# Editing a minibinder against PurS

The target was the phosphoribosylformylglycinamidine synthase subunit PurS.

Target sequence: MYKAKLHIKFKEGVLDPQGNAVKNALKNLGFVNVNSVRIGKLVEIELDCDNVDQAKEELKSMCDKLLANPVTESYEIVSLEEIK

Starting binder sequence: SLMMLLKALKKIAKFFPDDIIEVDYTDDNGIPIFIEVRSRGDEIRVFVSIDGGPPQDVTDEVQ

In silico complex, binder last:
Amino acid sequence: MYKAKLHIKFKEGVLDPQGNAVKNALKNLGFVNVNSVRIGKLVEIELDCDNVDQAKEELKSMCDKLLANPVTESYEIVSLEEIK
Amino acid sequence: SLMMLLKALKKIAKFFPDDIIEVDYTDDNGIPIFIEVRSRGDEIRVFVSIDGGPPQDVTDEVQ
């Protein structure tokens, strides 16, 4: 069994309204050296797979089909660990 | 200062449960600093990467 952690966030060049709002709030508090702020989702999934390569392929399929909007979002598998 | 920014981000993270906040910041010496704030339920973790170095969990140092 595997435990996966995924980051899902807006693609480069796509507006991140929550990130922009936080950046503006920080600027108003005096943090003018903040160059960018990005807000993403953390998704944790447990998978019953035989090996890490199968787990990666299933995660890719889930992200491509459901978890990320392929037009506006990207995903990253941040960790993938075997658990008992 | 970096510590003041980390304190502000930790407070802001309370409004973003189950989210990741990624911040690119340049300190007063021009050093690039990448900050990642991870929220999961009530737990907030703060990671800092200085000048492309390995991320360090500094949560306990931010009040």

All structures and binding effects described here were computed, not measured.

## E22D

The edit E22D shortened an acidic side chain on the binder's first strand. E22 had rested against target K9, formed a salt bridge with it, and made a backbone hydrogen bond to target R38. The predicted effect on binding was stabilizing, and this variant replaced the starting design as the current lead.

D22 kept the salt bridge and the backbone bond but no longer packed against K9. Binder I20 now touched target K9 and G40, and binder E36 formed its own salt bridge with K9. The shorter acid probably left room for other binder residues to engage the lysine.

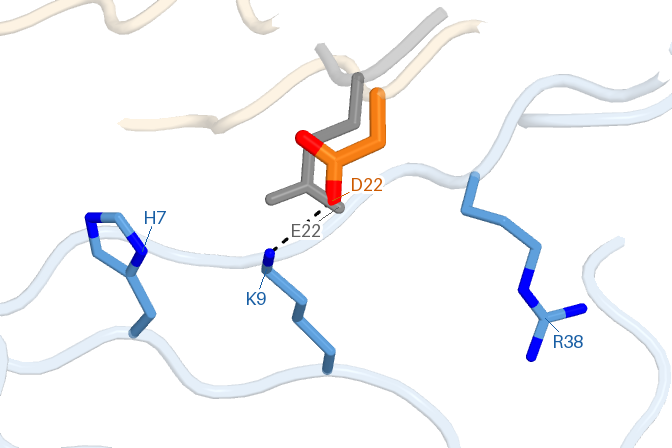
E22D, with the old side chain in gray, the new one in orange, and target H7, K9 and R38 in blue. Each close-up shows one of several predicted models, with close polar atoms joined by dashes; the text follows the consensus of the predictions, so the two can differ.

## D18N

D18N replaced an acid with its neutral amide on the first strand, where the backbone of D18 was hydrogen-bonded to that of target L42. Applied to the current lead, it yielded a binder predicted to be tighter and was carried forward.

N18 made the same backbone bond, so the contacts did not explain the gain. Removing a charge from an acidic stretch of the binder may have helped.

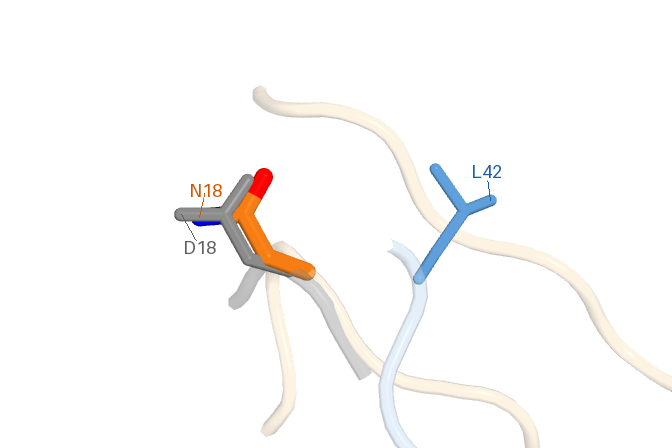
D18N beside target L42.

## L5Q

L5Q put a polar side chain into the binder's helix, where L5 had nestled against target L26, F31 and V34. The model indicated that the edit greatly weakened the interface, and the current lead remained E22D + D18N.

Q5 touched only F31. These target residues form a hydrophobic patch, which probably offered a glutamine amide little to replace its hydrogen bonds with water.

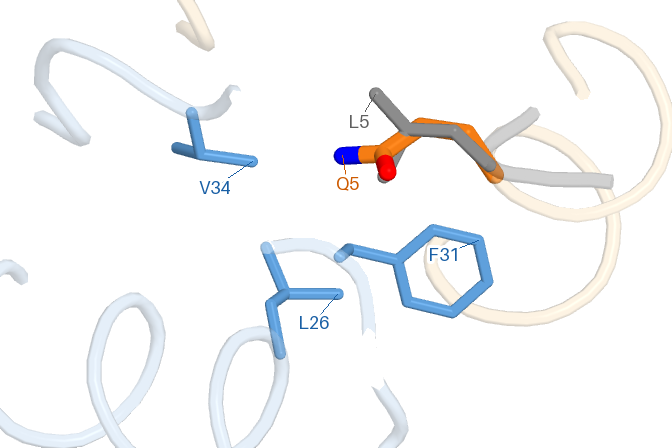
L5Q with target L26, F31 and V34.

## D22I

D22I placed a branched hydrocarbon at the first-strand position that held a salt bridge to target K9 and a backbone bond to target R38. For this variant, predicted affinity fell far below that of the current lead, so D22 stayed.

I22 kept the backbone bond and lay against both target residues, while binder Y25 gained contact with target V34. However, K9 lost its salt bridges to binder positions 22 and 36 and its contact with binder I20. The added packing apparently could not compensate for disrupting this network.

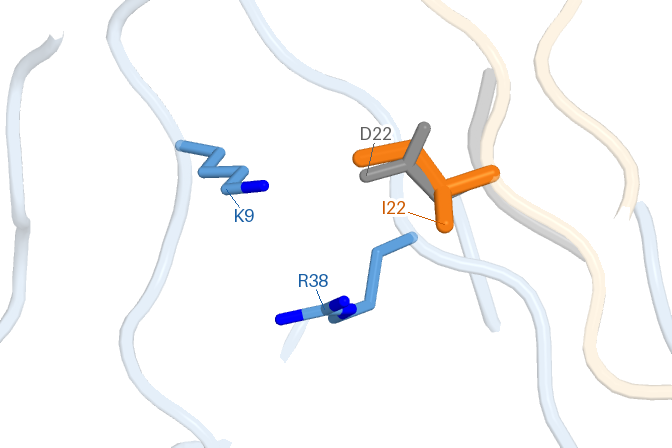
D22I with target K9 and R38.

## R38E

R38E reversed a charge on the binder's second strand, where the arginine had leaned on target H7. The variant's predicted affinity increased, and the current lead became E22D + D18N + R38E.

E38 formed a salt bridge with target K5, made a hydrogen bond to H7, and packed against target K5 and L42. An acid probably suited this site because it could pair with both the lysine and the histidine, whereas arginine carried the same charge as the lysine.

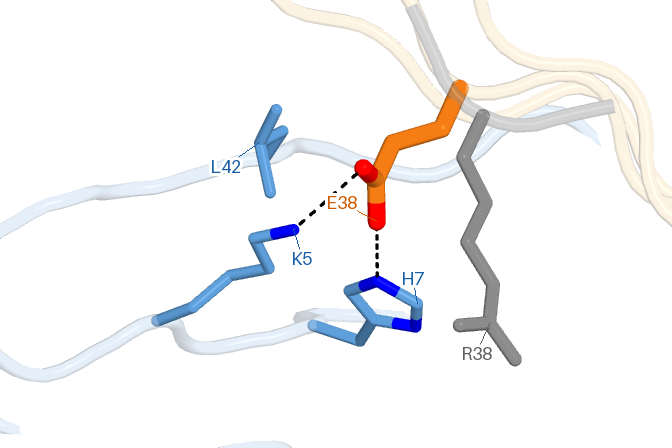
The binder edit R38E with target K5, H7 and L42.

## D24N

D24N removed a charge from the first strand. D24 had made backbone hydrogen bonds with target N35 and S36, plus a further hydrogen bond to S36. With asparagine swapped in, the design was predicted to bind much like the current lead, which was retained.

N24 preserved all these bonds, suggesting that they did not depend on a negative charge.

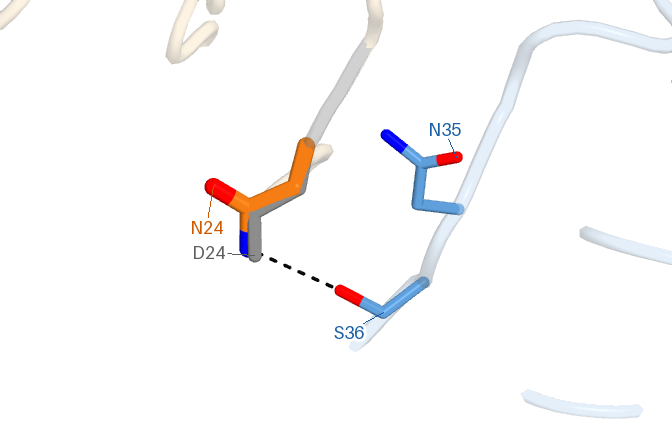
D24N with target N35 and S36.

## E38H

E38H replaced the second-strand glutamate that contacted target K5, H7 and L42. The computed effect on binding was destabilizing, and E38 was kept.

H38 still touched L42 but lost the hydrogen bond to H7 and both the packing and the salt bridge with K5. Since histidine and arginine each fared worse than glutamate, the advantage probably lay in the carboxylate's polar interactions.

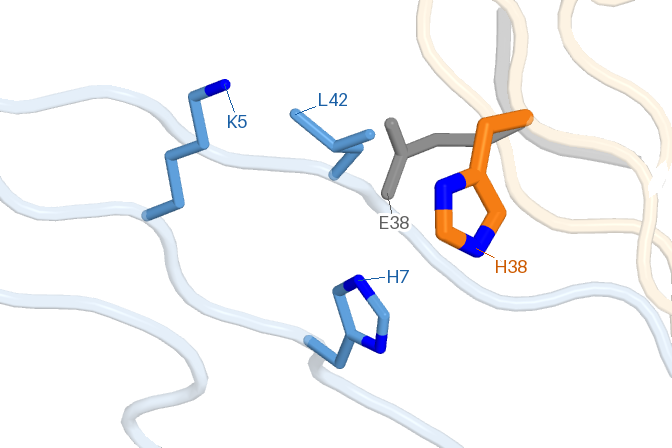
E38H with target K5, H7 and L42.

## D22A

D22A trimmed the first-strand aspartate that paired with target K9 down to a methyl side chain. Applied to the current lead, it yielded a looser binder in the prediction and was set aside.

A22 retained the backbone bond to target R38 but could form no salt bridge, and new packing between binder E38 and target H7 did not make up the difference. The penalty was smaller than with isoleucine, perhaps because binder I20 and E36 kept their contacts with K9. Of the residues tried here, the short acid seemed to suit the lysine best.

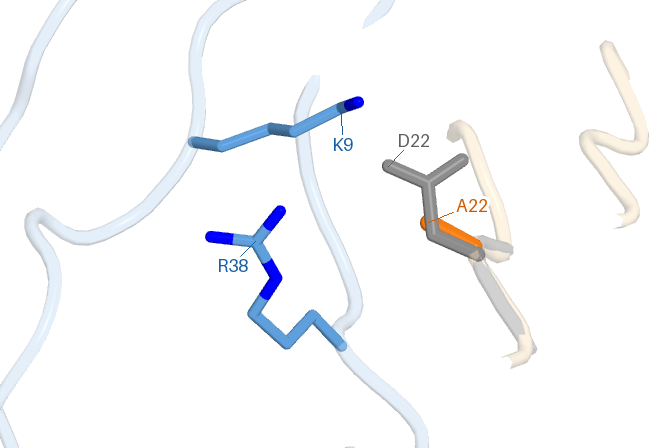
D22A with target K9 and R38.

## D27N

D27N neutralized a first-strand residue that only grazed target N33. The model indicated that the edit left the strength of the interface intact, and the current lead was unchanged.

N27 was equally peripheral. This position probably lay too far from the target for its charge to matter much.

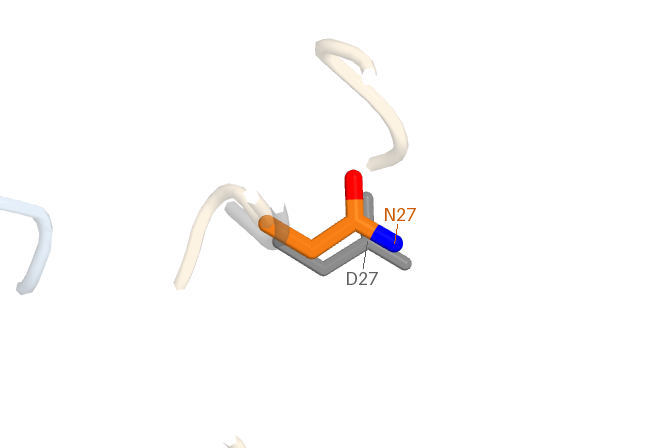
D27N, with no target residue near enough to be drawn.

## S39F

S39F introduced a large aromatic ring on the second strand, where S39 had only marginal contact with target L42. For this variant, predicted affinity fell relative to the current lead, so serine was retained.

F39 made no better contact with L42, and neighboring binder E38 lost its packing against target K5. Adjacent side chains on a strand point to opposite faces, so the ring may have disturbed E38 indirectly by shifting the strand.

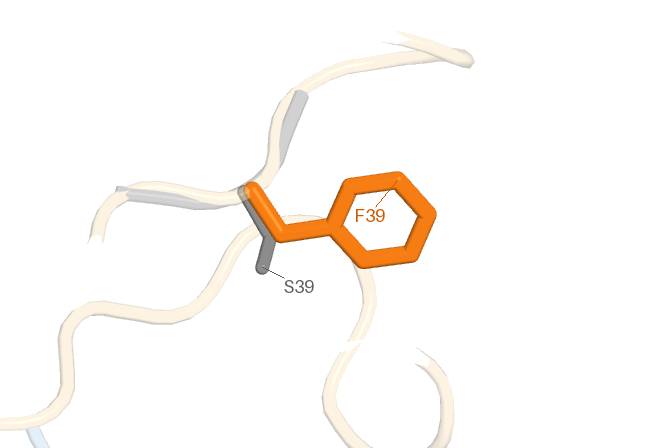
S39F, with no target residue close enough to appear.

## D19G

D19G removed a first-strand side chain that, in the current lead, rested on target I39. The variant's computed affinity was maintained, and the edit was not adopted.

G19 merely brushed target G40, K41 and L42, and binder I20 lost contact with K41. Neither that contact nor the aspartate's packing appeared to contribute much.

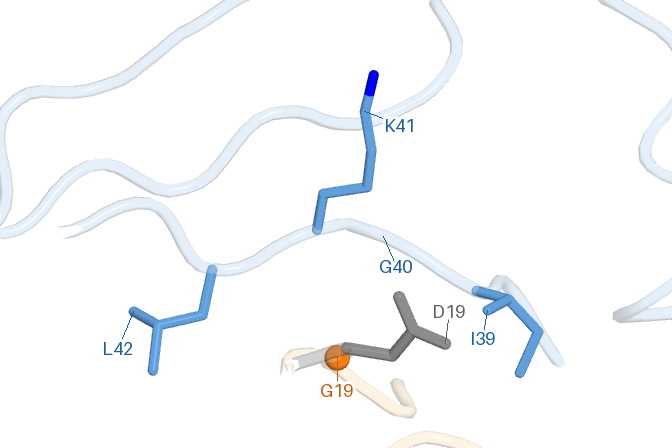
D19G with target I39, G40, K41 and L42.

## Y25N

Y25N exchanged a first-strand aromatic residue, which lay against N33 in a target loop, for a small amide. After the swap, the design was expected to bind about as well as the current lead, which kept Y25.

N25 only skimmed target N33, V34 and N35, and binder T26 lost a hydrogen bond to N33. The tolerance of these losses suggested that the ring supplied little binding energy.

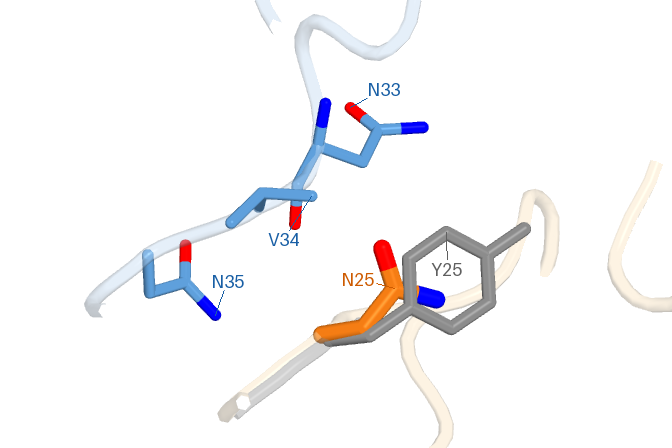
Y25N with target N33, V34 and N35.

## R40I

R40I made a second-strand position hydrophobic. R40 had packed against target E44 and formed a salt bridge with it, but also sat near the like charge of target K3. The predicted effect on binding was neutral, and R40 remained.

I40 packed against target L42 and E44. This contact, together with relief of the repulsion from K3, may have balanced the lost salt bridge.

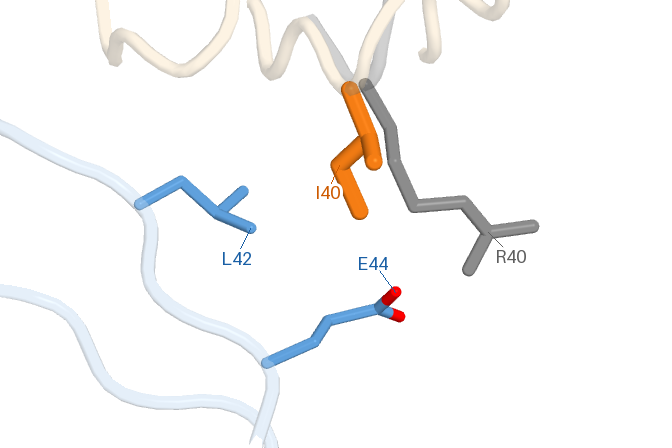
R40I with target L42 and E44.

## Y25L

Y25L put an aliphatic side chain in place of the first-strand tyrosine that touched target N33. It yielded a binder predicted to be equivalent to the current lead and was not carried forward.

L25 kept the contact with N33. Elsewhere, binder E38 gained packing against target H7, while binder L5 lost contact with target V34. With tyrosine, asparagine and leucine faring alike, position 25 seemed to have little side-chain preference.

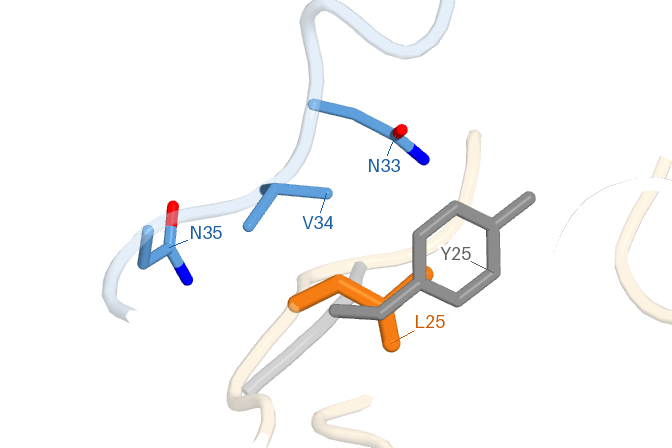
Y25L with target N33, V34 and N35.

## I20V

I20V shortened a first-strand side chain surrounded by target H7, K9, G40, K41 and L42. According to the model, the interface remained about as strong, and the current lead kept I20.

V20 no longer reached K41 or L42, but retained the other contacts and the backbone hydrogen bond to G40. Binder E38 also gained packing against H7. Valine, which shares isoleucine's branching and preference for strands, probably preserved the most useful interactions.

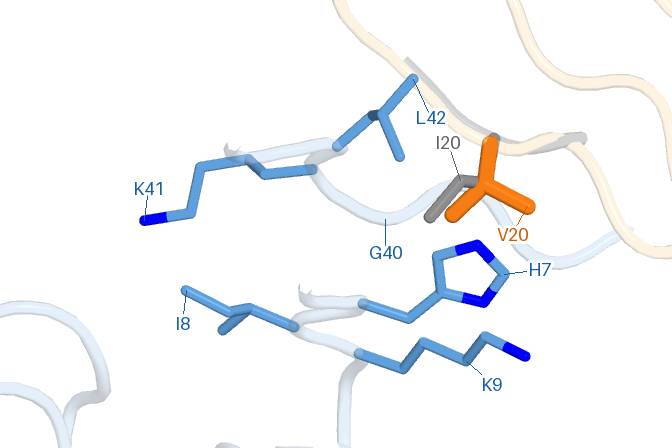
I20V with target H7, I8, K9, G40, K41 and L42.

## I21Y

I21Y enlarged the first-strand residue that sat against target I39. For this variant, modelled affinity dropped below that of the current lead, and the edit was discarded.

Y21 still touched I39, but binder I12 lost contact with target V22 and L26, and binder F16 lost contact with V22. The bulky ring probably pushed the binder's helix and adjoining loop away from the target helix, weakening the interface beyond the edited site.

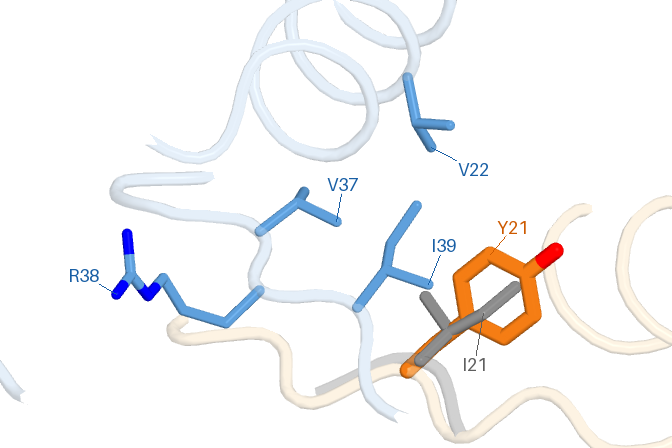
I21Y with target V22, V37, R38 and I39.

## M4S

M4S placed a small polar residue in the binder's helix, where M4 had contacted target F31. The variant's predicted affinity was maintained, and the current lead stood.

S4 still touched F31. In contrast to neighboring L5, which reached across the hydrophobic patch, position 4 probably sat at its rim, where a polar group could remain exposed to water.

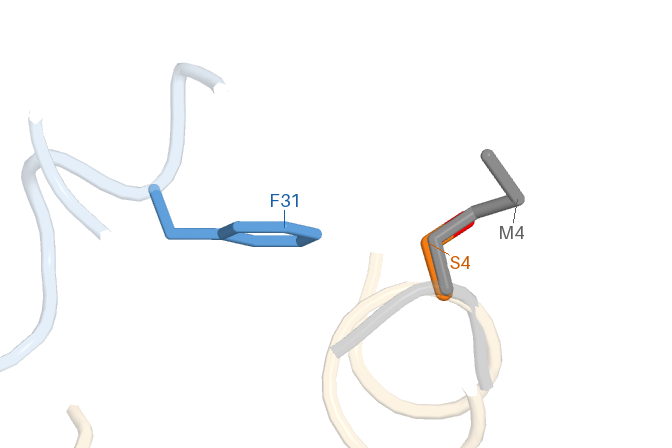
M4S beside target F31.

## D18N + E22D + R38E

The best design overall carried D18N + E22D + R38E. It was predicted to bind far better than the starting design, and its interface was modelled with confidence.

Final binder sequence: SLMMLLKALKKIAKFFPNDIIDVDYTDDNGIPIFIEVESRGDEIRVFVSIDGGPPQDVTDEVQ

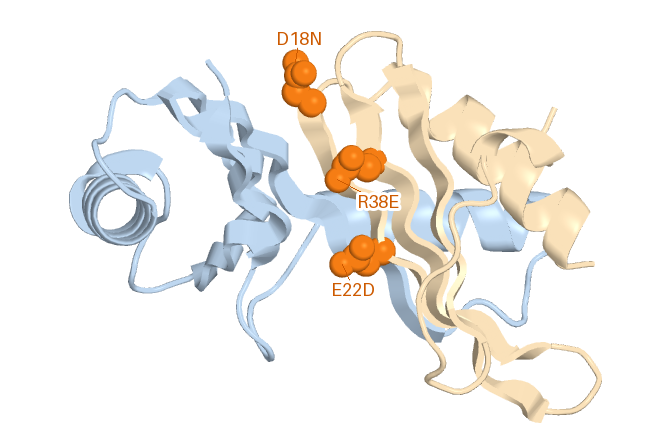
The final complex, with the target in pale blue, the binder in pale orange, and the side chains of D18N + E22D + R38E as orange spheres.

## What PurS wants from a binder

The predictions favored a binder whose first strand paired with the target through backbone hydrogen bonds, running from binder N18 at target L42 to binder T26 at target N33. Beside this pairing, binder L5, A8, L9, I12, F16, I21 and V23 covered a hydrophobic surface formed by target V22, L26, F31, V34, V37 and I39. Of those binder positions, only 5 and 21 were varied, and both did better with their original medium-sized aliphatic side chains.

Near the target's lysines, the predictions favored well-placed acids: a short aspartate at binder position 22, sharing target K9 with binder E36, and a glutamate at position 38, reaching target K5 and H7. Negative charge was not preferred everywhere, since neutral asparagine did better at position 18. Binder positions 4, 19, 24, 25, 27 and 40 tolerated the edits tried, and position 20 accepted valine as well as isoleucine.

The largest predicted penalties came from polar glutamine at binder position 5 and hydrophobic isoleucine at position 22. The predictions also argued against otherwise removing the acids at 22 and 38, and against bulky aromatic residues at 21 or 39, which cost contacts made by other parts of the binder.